# Side-chain swaps in a nanobody against an ATPase N-terminal domain

The target is the ATPase F1/V1/A1 complex alpha/beta subunit N-terminal domain-containing protein from an Armatimonadota bacterium.

Target sequence: MVVGKIWRISGPLVIAENMKGAQVYEVVEVGDEALIGEIIGLEGDRAIIQVYEDTGGLTVGEKVVGTGKPLLPY

Starting nanobody (VHH), numbered sequentially along the chain: EVQLVESGGGVVQPGGSLRLSCAASGSISSAIFMAWYRQAPGKQRELVALILRNGRTRSADSVKGRFTISRVNAKDTVYLQMNSLRPEDTALYYCYMLTRVGLVSFDYWGQGTLVTVSS

The two are predicted to dock like this:
Amino acid sequence: MVVGKIWRISGPLVIAENMKGAQVYEVVEVGDEALIGEIIGLEGDRAIIQVYEDTGGLTVGEKVVGTGKPLLPY
Amino acid sequence: EVQLVESGGGVVQPGGSLRLSCAASGSISSAIFMAWYRQAPGKQRELVALILRNGRTRSADSVKGRFTISRVNAKDTVYLQMNSLRPEDTALYYCYMLTRVGLVSFDYWGQGTLVTVSS
């Protein structure tokens, strides 16, 4: 199970660091509120995440928890 | 462990409606999402619609405007309202739940309910 931290927030996009082992299309929970998002890209140990809920309450440094499961079927 | 049981499938004519239900044996309020998938003979399983913990929904383009996913947390049940049914909607429809306990994710599939759309 991957656990990273929010590095940058840009509207509905969140970049998380320490995301080694995460997969593109993986469902993630973002922030202490566990907002739902999907990894849409990976660069090194950072993940680019599309968040499906309002990100206005998130702050840099909050946790990001991978689920190991994609939204689409395998 | 949660079990999901679908119901409401059947044979219906084109243009008709069906309502599928998915009863969970445990609470659905904390699920990351609940969803309906379908698989037609000879095709890959595809996402039909999902509903997030906060109630927001997403649907496949092929069913947008015709199918509505909903849930009632007090009944631990998820529904799929299917309107304006077409022969290409014929498939086995599966309920799906993704949840997490601590750092471990669990997914659950129902057994499926068959929907046949034919004249």
């Amino acid at each position: 199970m991957v656990v990273g931290k929010i590095w940058r927030i840009s509207g509905p996009l969140v970049i998380a660091e320490n995301m080694k082992g995460a997969q593109v299309y993986e469902v993630v929970e973002v922030g202490d509120e566990a907002l739902i998002g999907e990894i849409i890209g990976l660069e090194g140990d950072r993940a680019i995440i599309q968040v499906y809920e309002d990100t206005g309450g998130l702050t840099v440094g909050e946790k990001v928890v991978g689920t190991g499961k994609p939204l689409l079927p395998y | 462990e949660v079990q999901l049981v679908e119901s409401g499938g059947g044979v219906v004519q084109p243009g008709g409606s069906l309502r599928l239900s998915c009863a969970a044996s445990g609470s659905i309020s904390s699920a990351i999402f609940m969803a309906w998938y379908r698989q037609a003979p000879g095709k890959q399983r595809e996402l039909v619609a999902l509903i997030l913990r906060n109630g927001r929904t997403r649907s496949a383009d092929s069913v947008k405007g015709r199918f509505t996913i909903s849930r009632v947390n007090a009944k631990d049940t998820v529904y799929l309202q299917m309107n304006s049914l077409r022969p290409e909607d014929t498939a086995l429809y599966y309920c799906y739940m993704l949840t997490r306990v601590g750092l471990v994710s669990f997914d659950y599939w129902g057994q499926g309910t068959l929907v046949t759309v034919s004249s």

Nothing here has been measured, and all structures and effects on binding are a model's predictions.

## 1. R53Y/L98S

The double mutant R53Y/L98S ranks lower than the starting nanobody, which remains the working design. Before the swaps, Arg53 in CDR2 forms a salt bridge with target Glu29 and a hydrogen bond to the backbone of target Ala34, while Leu98 in CDR3 rests against target Val27 and Lys69. The mutant has no reliable pose. Tyrosine removes a charge and serine removes nonpolar surface, so either could be responsible.

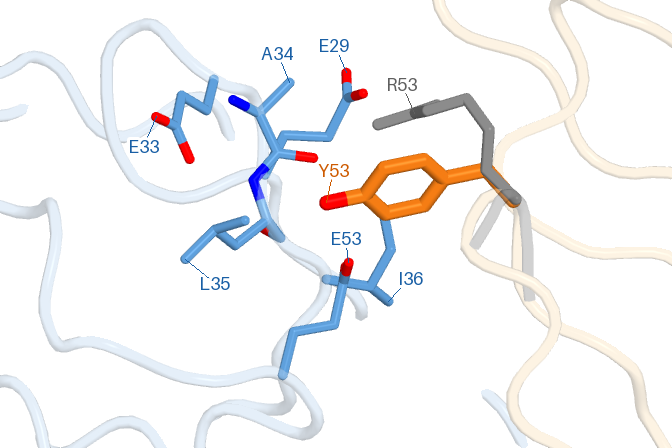
R53Y overlaid on the earlier pose near target Glu29 and Ala34, with the old side chain gray, the new one orange and target residues blue. Here and below, any dashes link polar atoms that lie close in one sampled model; the description keeps to bonds found in a majority of the models.

## 2. N54S

N54S, in CDR2, is predicted to boost binding and enters the working design. Binder Asn54 both touches and hydrogen-bonds to target Glu53, whereas serine keeps only the hydrogen bond. Nearby, binder Leu52 trades its contact with target Tyr52 for contact with Glu53. The smaller polar side chain may satisfy the carboxylate while leaving the loop more room to settle.

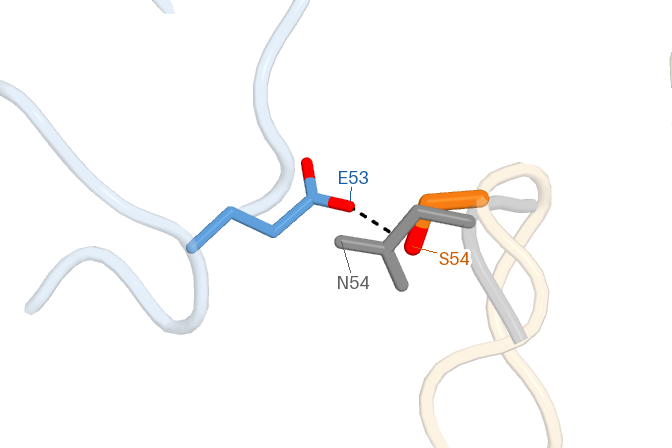
The N54S swap beside target Glu53.

## 3. S105M

S105M ranks far lower than the working design and is discarded. Ser105 in CDR3 lies against target Thr67 and hydrogen-bonds to its backbone. Methionine lacks the hydroxyl and is much longer, so crowding or the lost bond could explain the drop, although the mutant cannot be placed well enough to tell.

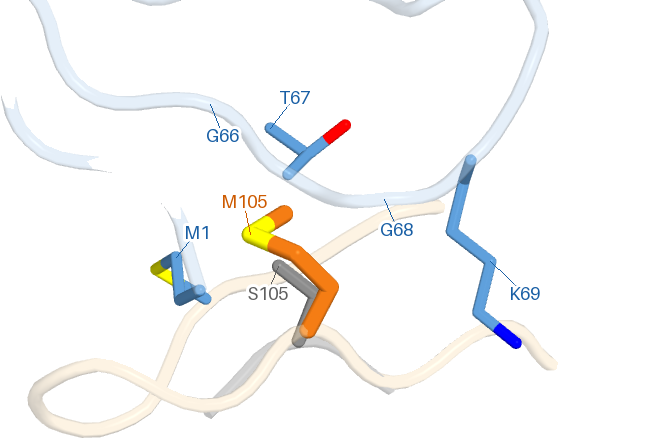
S105M overlaid on the earlier pose, with target Gly66, Thr67 and Lys69.

## 4. R100H

R100H is greatly inferior by the score, and the working design keeps its arginine. Arg100 in CDR3 pairs with the charge of target Glu29 and leans on target Val65. The mutant's binding mode is uncertain, but histidine is shorter and mostly uncharged at neutral pH, so it probably cannot sustain the salt bridge.

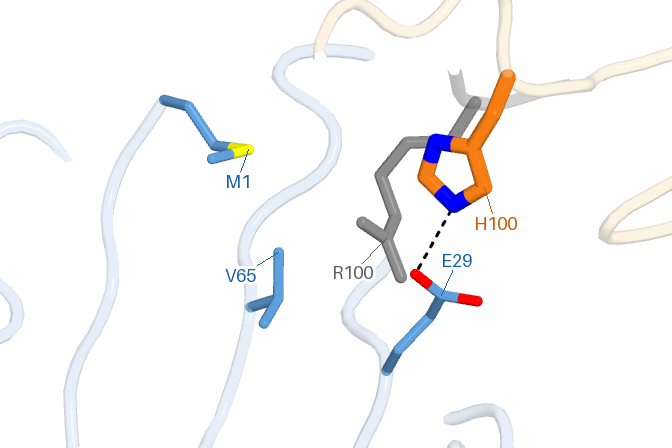
The R100H swap with target Met1, Glu29 and Val65.

## 5. L50W/L98A

Together, the swaps L50W/L98A are predicted to diminish binding sharply, and neither is kept. Leu50 in CDR2 normally meets target Leu71, and Leu98 in CDR3 covers target Val27, Thr67 and Lys69. No dependable complex emerges for the mutant. Tryptophan may be too bulky, or alanine may leave a gap. Both double mutants so far shorten binder Leu98, but neither isolates its contribution.

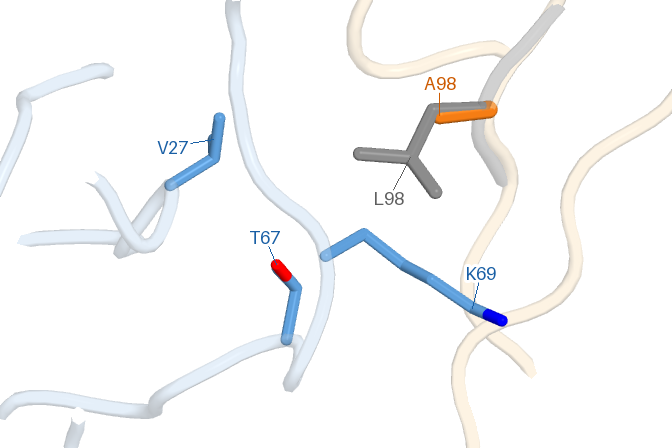
L98A overlaid on the earlier pose, with target Val27, Thr67 and Lys69.

## 6. I32L

I32L ranks about level with the working design and is not adopted. In CDR1, leucine touches target Glu29 and Ile36 just as isoleucine does, and binder Arg100 gains some packing against Glu29. The two isomers offer similar nonpolar bulk, and the site appears indifferent to where the side chain branches.

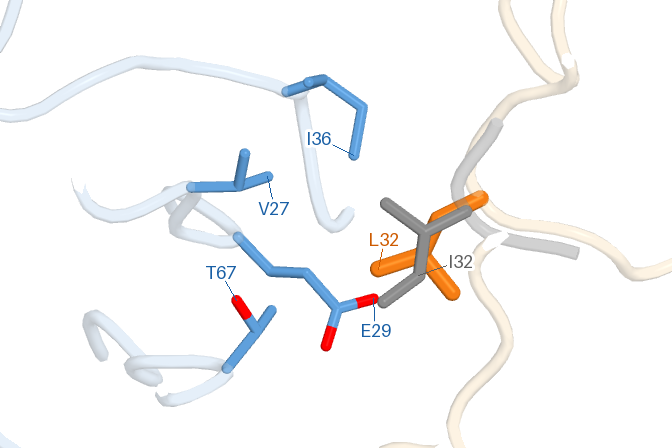
The I32L swap near target Glu29 and Ile36.

## 7. L52M

L52M is superior by the score, and this mutant becomes the working design. Leu52 in CDR2 contacts target Ile36 and Glu53; methionine retains these neighbors and also reaches target Tyr52. Its longer, unbranched chain probably adapts better to this patch, recovering the contact with the aromatic residue that was lost with N54S.

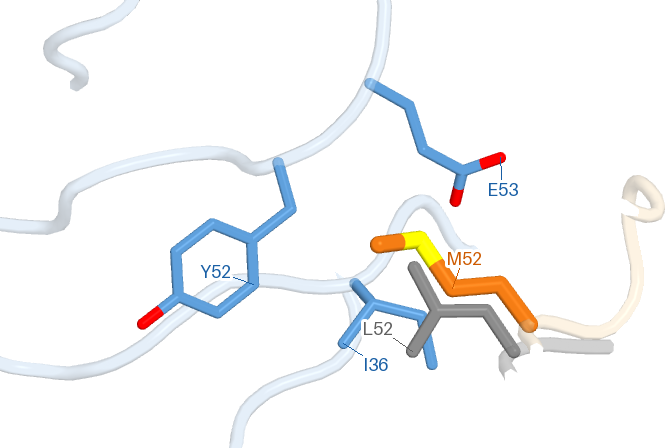
The L52M swap with target Ile36, Tyr52 and Glu53.

## 8. R56L

R56L leaves predicted binding essentially unchanged, so Arg56 stays. In the working design this CDR2 arginine only grazes target Tyr52 and Glu53. Leucine sits more closely against Glu53 without any evident benefit. Despite the nearby acidic residue, the positive charge at binder position 56 seems to contribute little.

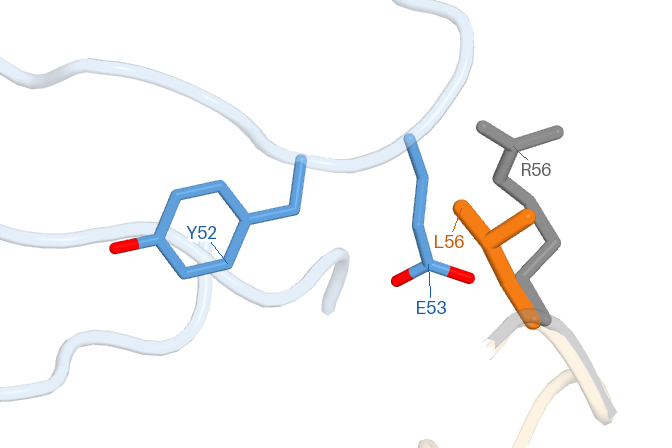
The R56L swap beside target Tyr52 and Glu53.

## 9. L103G

L103G is comparable to the working design by the score and is set aside. Leu103 in CDR3 lies against target Met1, which glycine scarcely reaches. Elsewhere, binder Arg100 gains a hydrogen bond to the backbone of target Gly66 but leaves target Val65, and binder Ile32 loses touch with target Ile36. The new bond may roughly offset the lost packing.

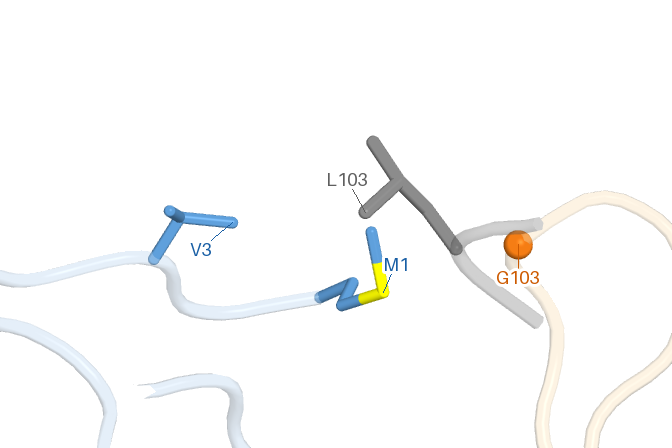
The L103G swap near target Met1 and Val3.

## 10. I32V

With I32V the ranking hardly moves, and the working design retains isoleucine. Valine, one carbon smaller, still meets target Glu29 but falls short of target Ile36. Taken with I32L, this suggests that the CDR1 position accepts several aliphatic shapes and that its reach to Ile36 is dispensable.

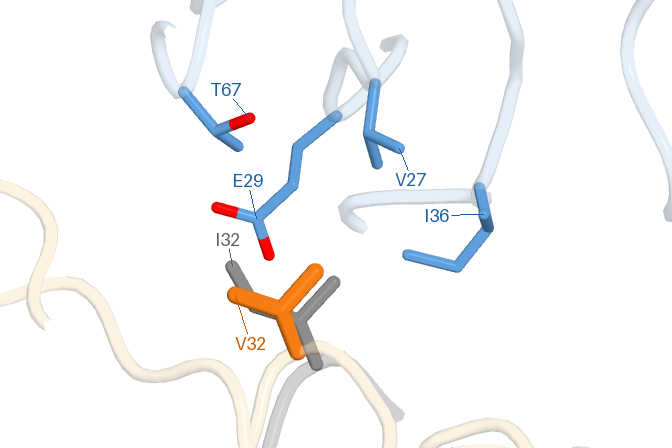
The I32V swap with target Val27, Glu29 and Ile36.

## 11. R100I

R100I is predicted to diminish binding severely and is rejected. Binder Arg100 at this stage contacts target Met1 and Val65 while bridging to target Glu29. Isoleucine could in principle supply nonpolar contact, yet the mutant finds no convincing placement. As with histidine, the likely deficit is a long, positively charged side chain able to reach the glutamate.

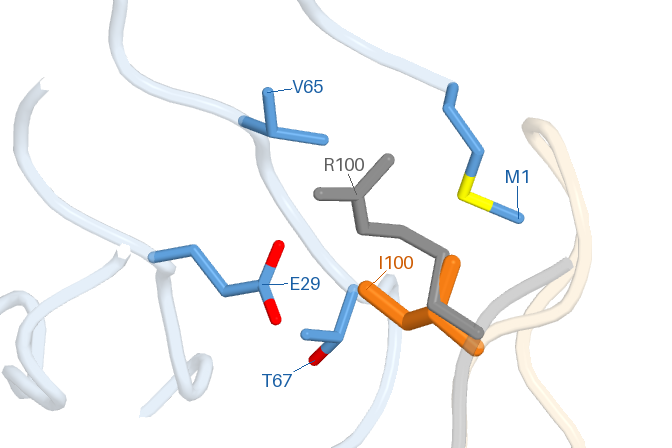
The R100I swap among target Met1, Glu29, Val65 and Thr67.

## 12. R56K

The R56K mutant ranks about the same as the working design, which is left as it is. Lysine preserves the charge and, like arginine, merely brushes target Tyr52 and Glu53. Since leucine is also tolerated, binder position 56 appears to be a peripheral site with little preference among these side chains.

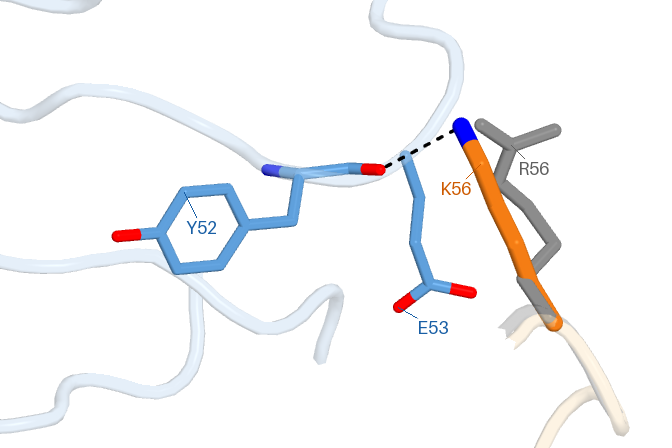
The R56K swap beside target Tyr52 and Glu53.

## 13. I32D

I32D ranks much lower and is not carried forward. Binder Ile32 sits against target Glu29 and Ile36, and with aspartate in its place the pose becomes uncertain. A carboxylate here would plausibly repel Glu29 and be costly to strip of water. The neutral results for leucine and valine point to charge and polarity, more than exact shape, as the problem.

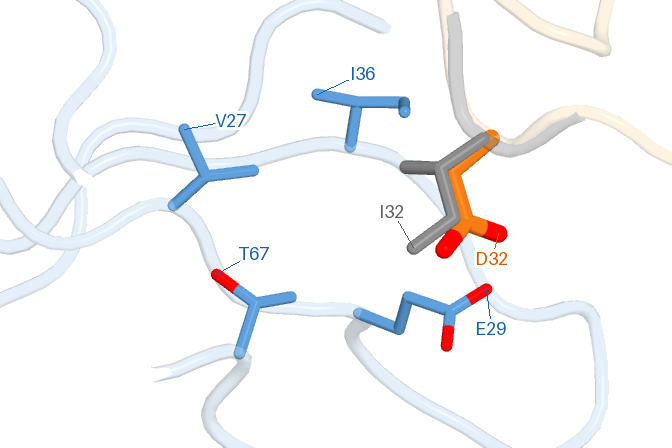
I32D overlaid on the earlier pose, with target Glu29 and Ile36.

## 14. F33L/L103G

F33L/L103G ranks higher, and both swaps join the working design. Phe33 in CDR1 spans target Val27, Ile36 and Leu71, whereas leucine keeps to Val27 and Leu71. The other changes repeat those of mutant 9: binder Gly103 nearly loses target Met1, binder Ile32 parts from target Ile36, and binder Arg100 exchanges packing on target Val65 for a hydrogen bond to the target's Gly66 backbone.

Because L103G alone is neutral in the same background, the gain probably comes from F33L, by itself or in concert with the glycine. Leucine may fit this nonpolar patch more comfortably than a rigid ring, though the contacts do not show why.

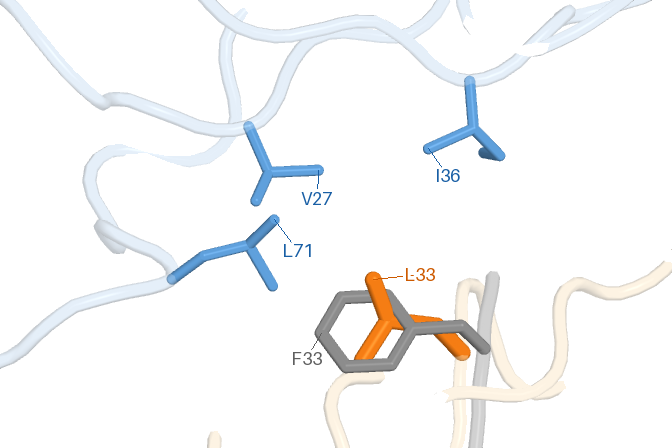
The F33L swap with target Val27, Ile36 and Leu71.

## 15. S105A

S105A is predicted to boost binding and is carried forward. Alanine gives up the serine's hydrogen bond to the backbone of target Thr67 but stays in contact with that residue, and the binder's framework Gln44 gains packing against target Tyr74. The hydrogen bond thus appears unnecessary. Set beside S105M, which also removes the hydroxyl, this result suggests that small size is what the position requires.

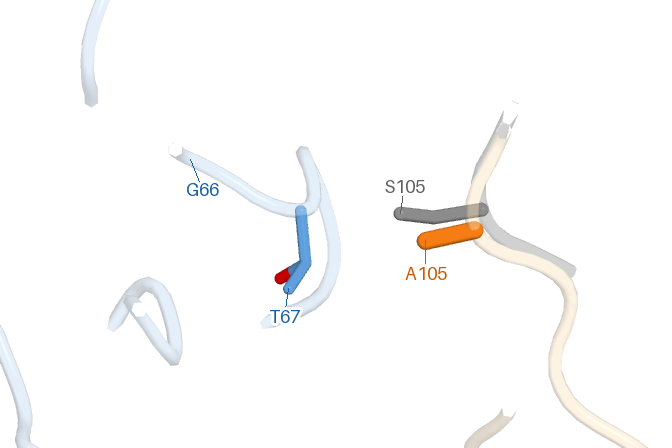
The S105A swap next to target Gly66 and Thr67.

## 16. R100D

R100D is far inferior by the score, leaving the working design unchanged. Binder Arg100 holds target Glu29 in a salt bridge and donates a hydrogen bond to the backbone of target Gly66. Aspartate can fill neither role and would bring a like charge toward the glutamate. The mutant has no trustworthy pose, consistent with the histidine and isoleucine results at this position.

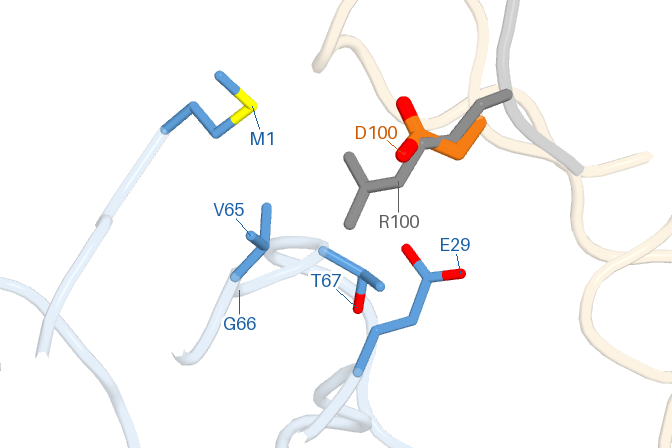
R100D overlaid on the earlier pose, with target Glu29, Val65 and Gly66.

## The final design

The best design overall carries F33L/L52M/N54S/L103G/S105A. It ranks far higher than the starting nanobody, and its interface is predicted with confidence.

Final sequence: EVQLVESGGGVVQPGGSLRLSCAASGSISSAILMAWYRQAPGKQRELVALIMRSGRTRSADSVKGRFTISRVNAKDTVYLQMNSLRPEDTALYYCYMLTRVGGVAFDYWGQGTLVTVSS

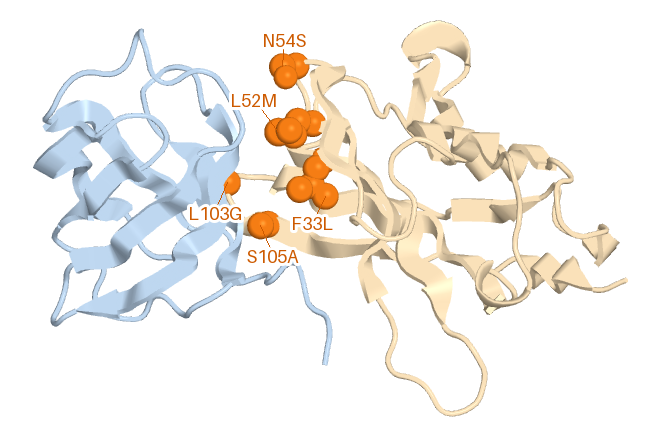
The whole final complex, with the target pale blue, the binder pale orange and side chains that differ from the start shown as orange spheres.

## What the predictions favor

The clearest preference is for a long, positive side chain facing target Glu29. Binder Arg100 supplies it, and histidine, isoleucine and aspartate all rank far lower. Binder Arg53 bridges to the same glutamate, although its importance is not tested alone. Binder position 32, which also touches this residue, accepts isoleucine, leucine or valine.

Across the target's nonpolar surface at Val27, Ile36 and Leu71, the predictions favor medium-sized hydrophobic side chains: leucine at binder position 33, tested only alongside Gly103, and methionine at 52, which extends to target Tyr52. Binder Leu50 and Leu98 seem worth keeping, on evidence from paired swaps only. Small residues are preferred at binder position 54, where serine hydrogen-bonds to target Glu53, and at 105, where alanine meets target Thr67.

The modelled interface also includes a salt bridge from binder Asp107 to target Lys69, binder Arg58 against target Tyr52, and framework Tyr37, Gln44 and Trp109 along the target's C-terminal residues, none of them probed by a swap. Binder positions 56 and 103 tolerate the changes tried. The changes to avoid are replacing Arg100, placing an acid at position 32 and putting a long side chain at position 105.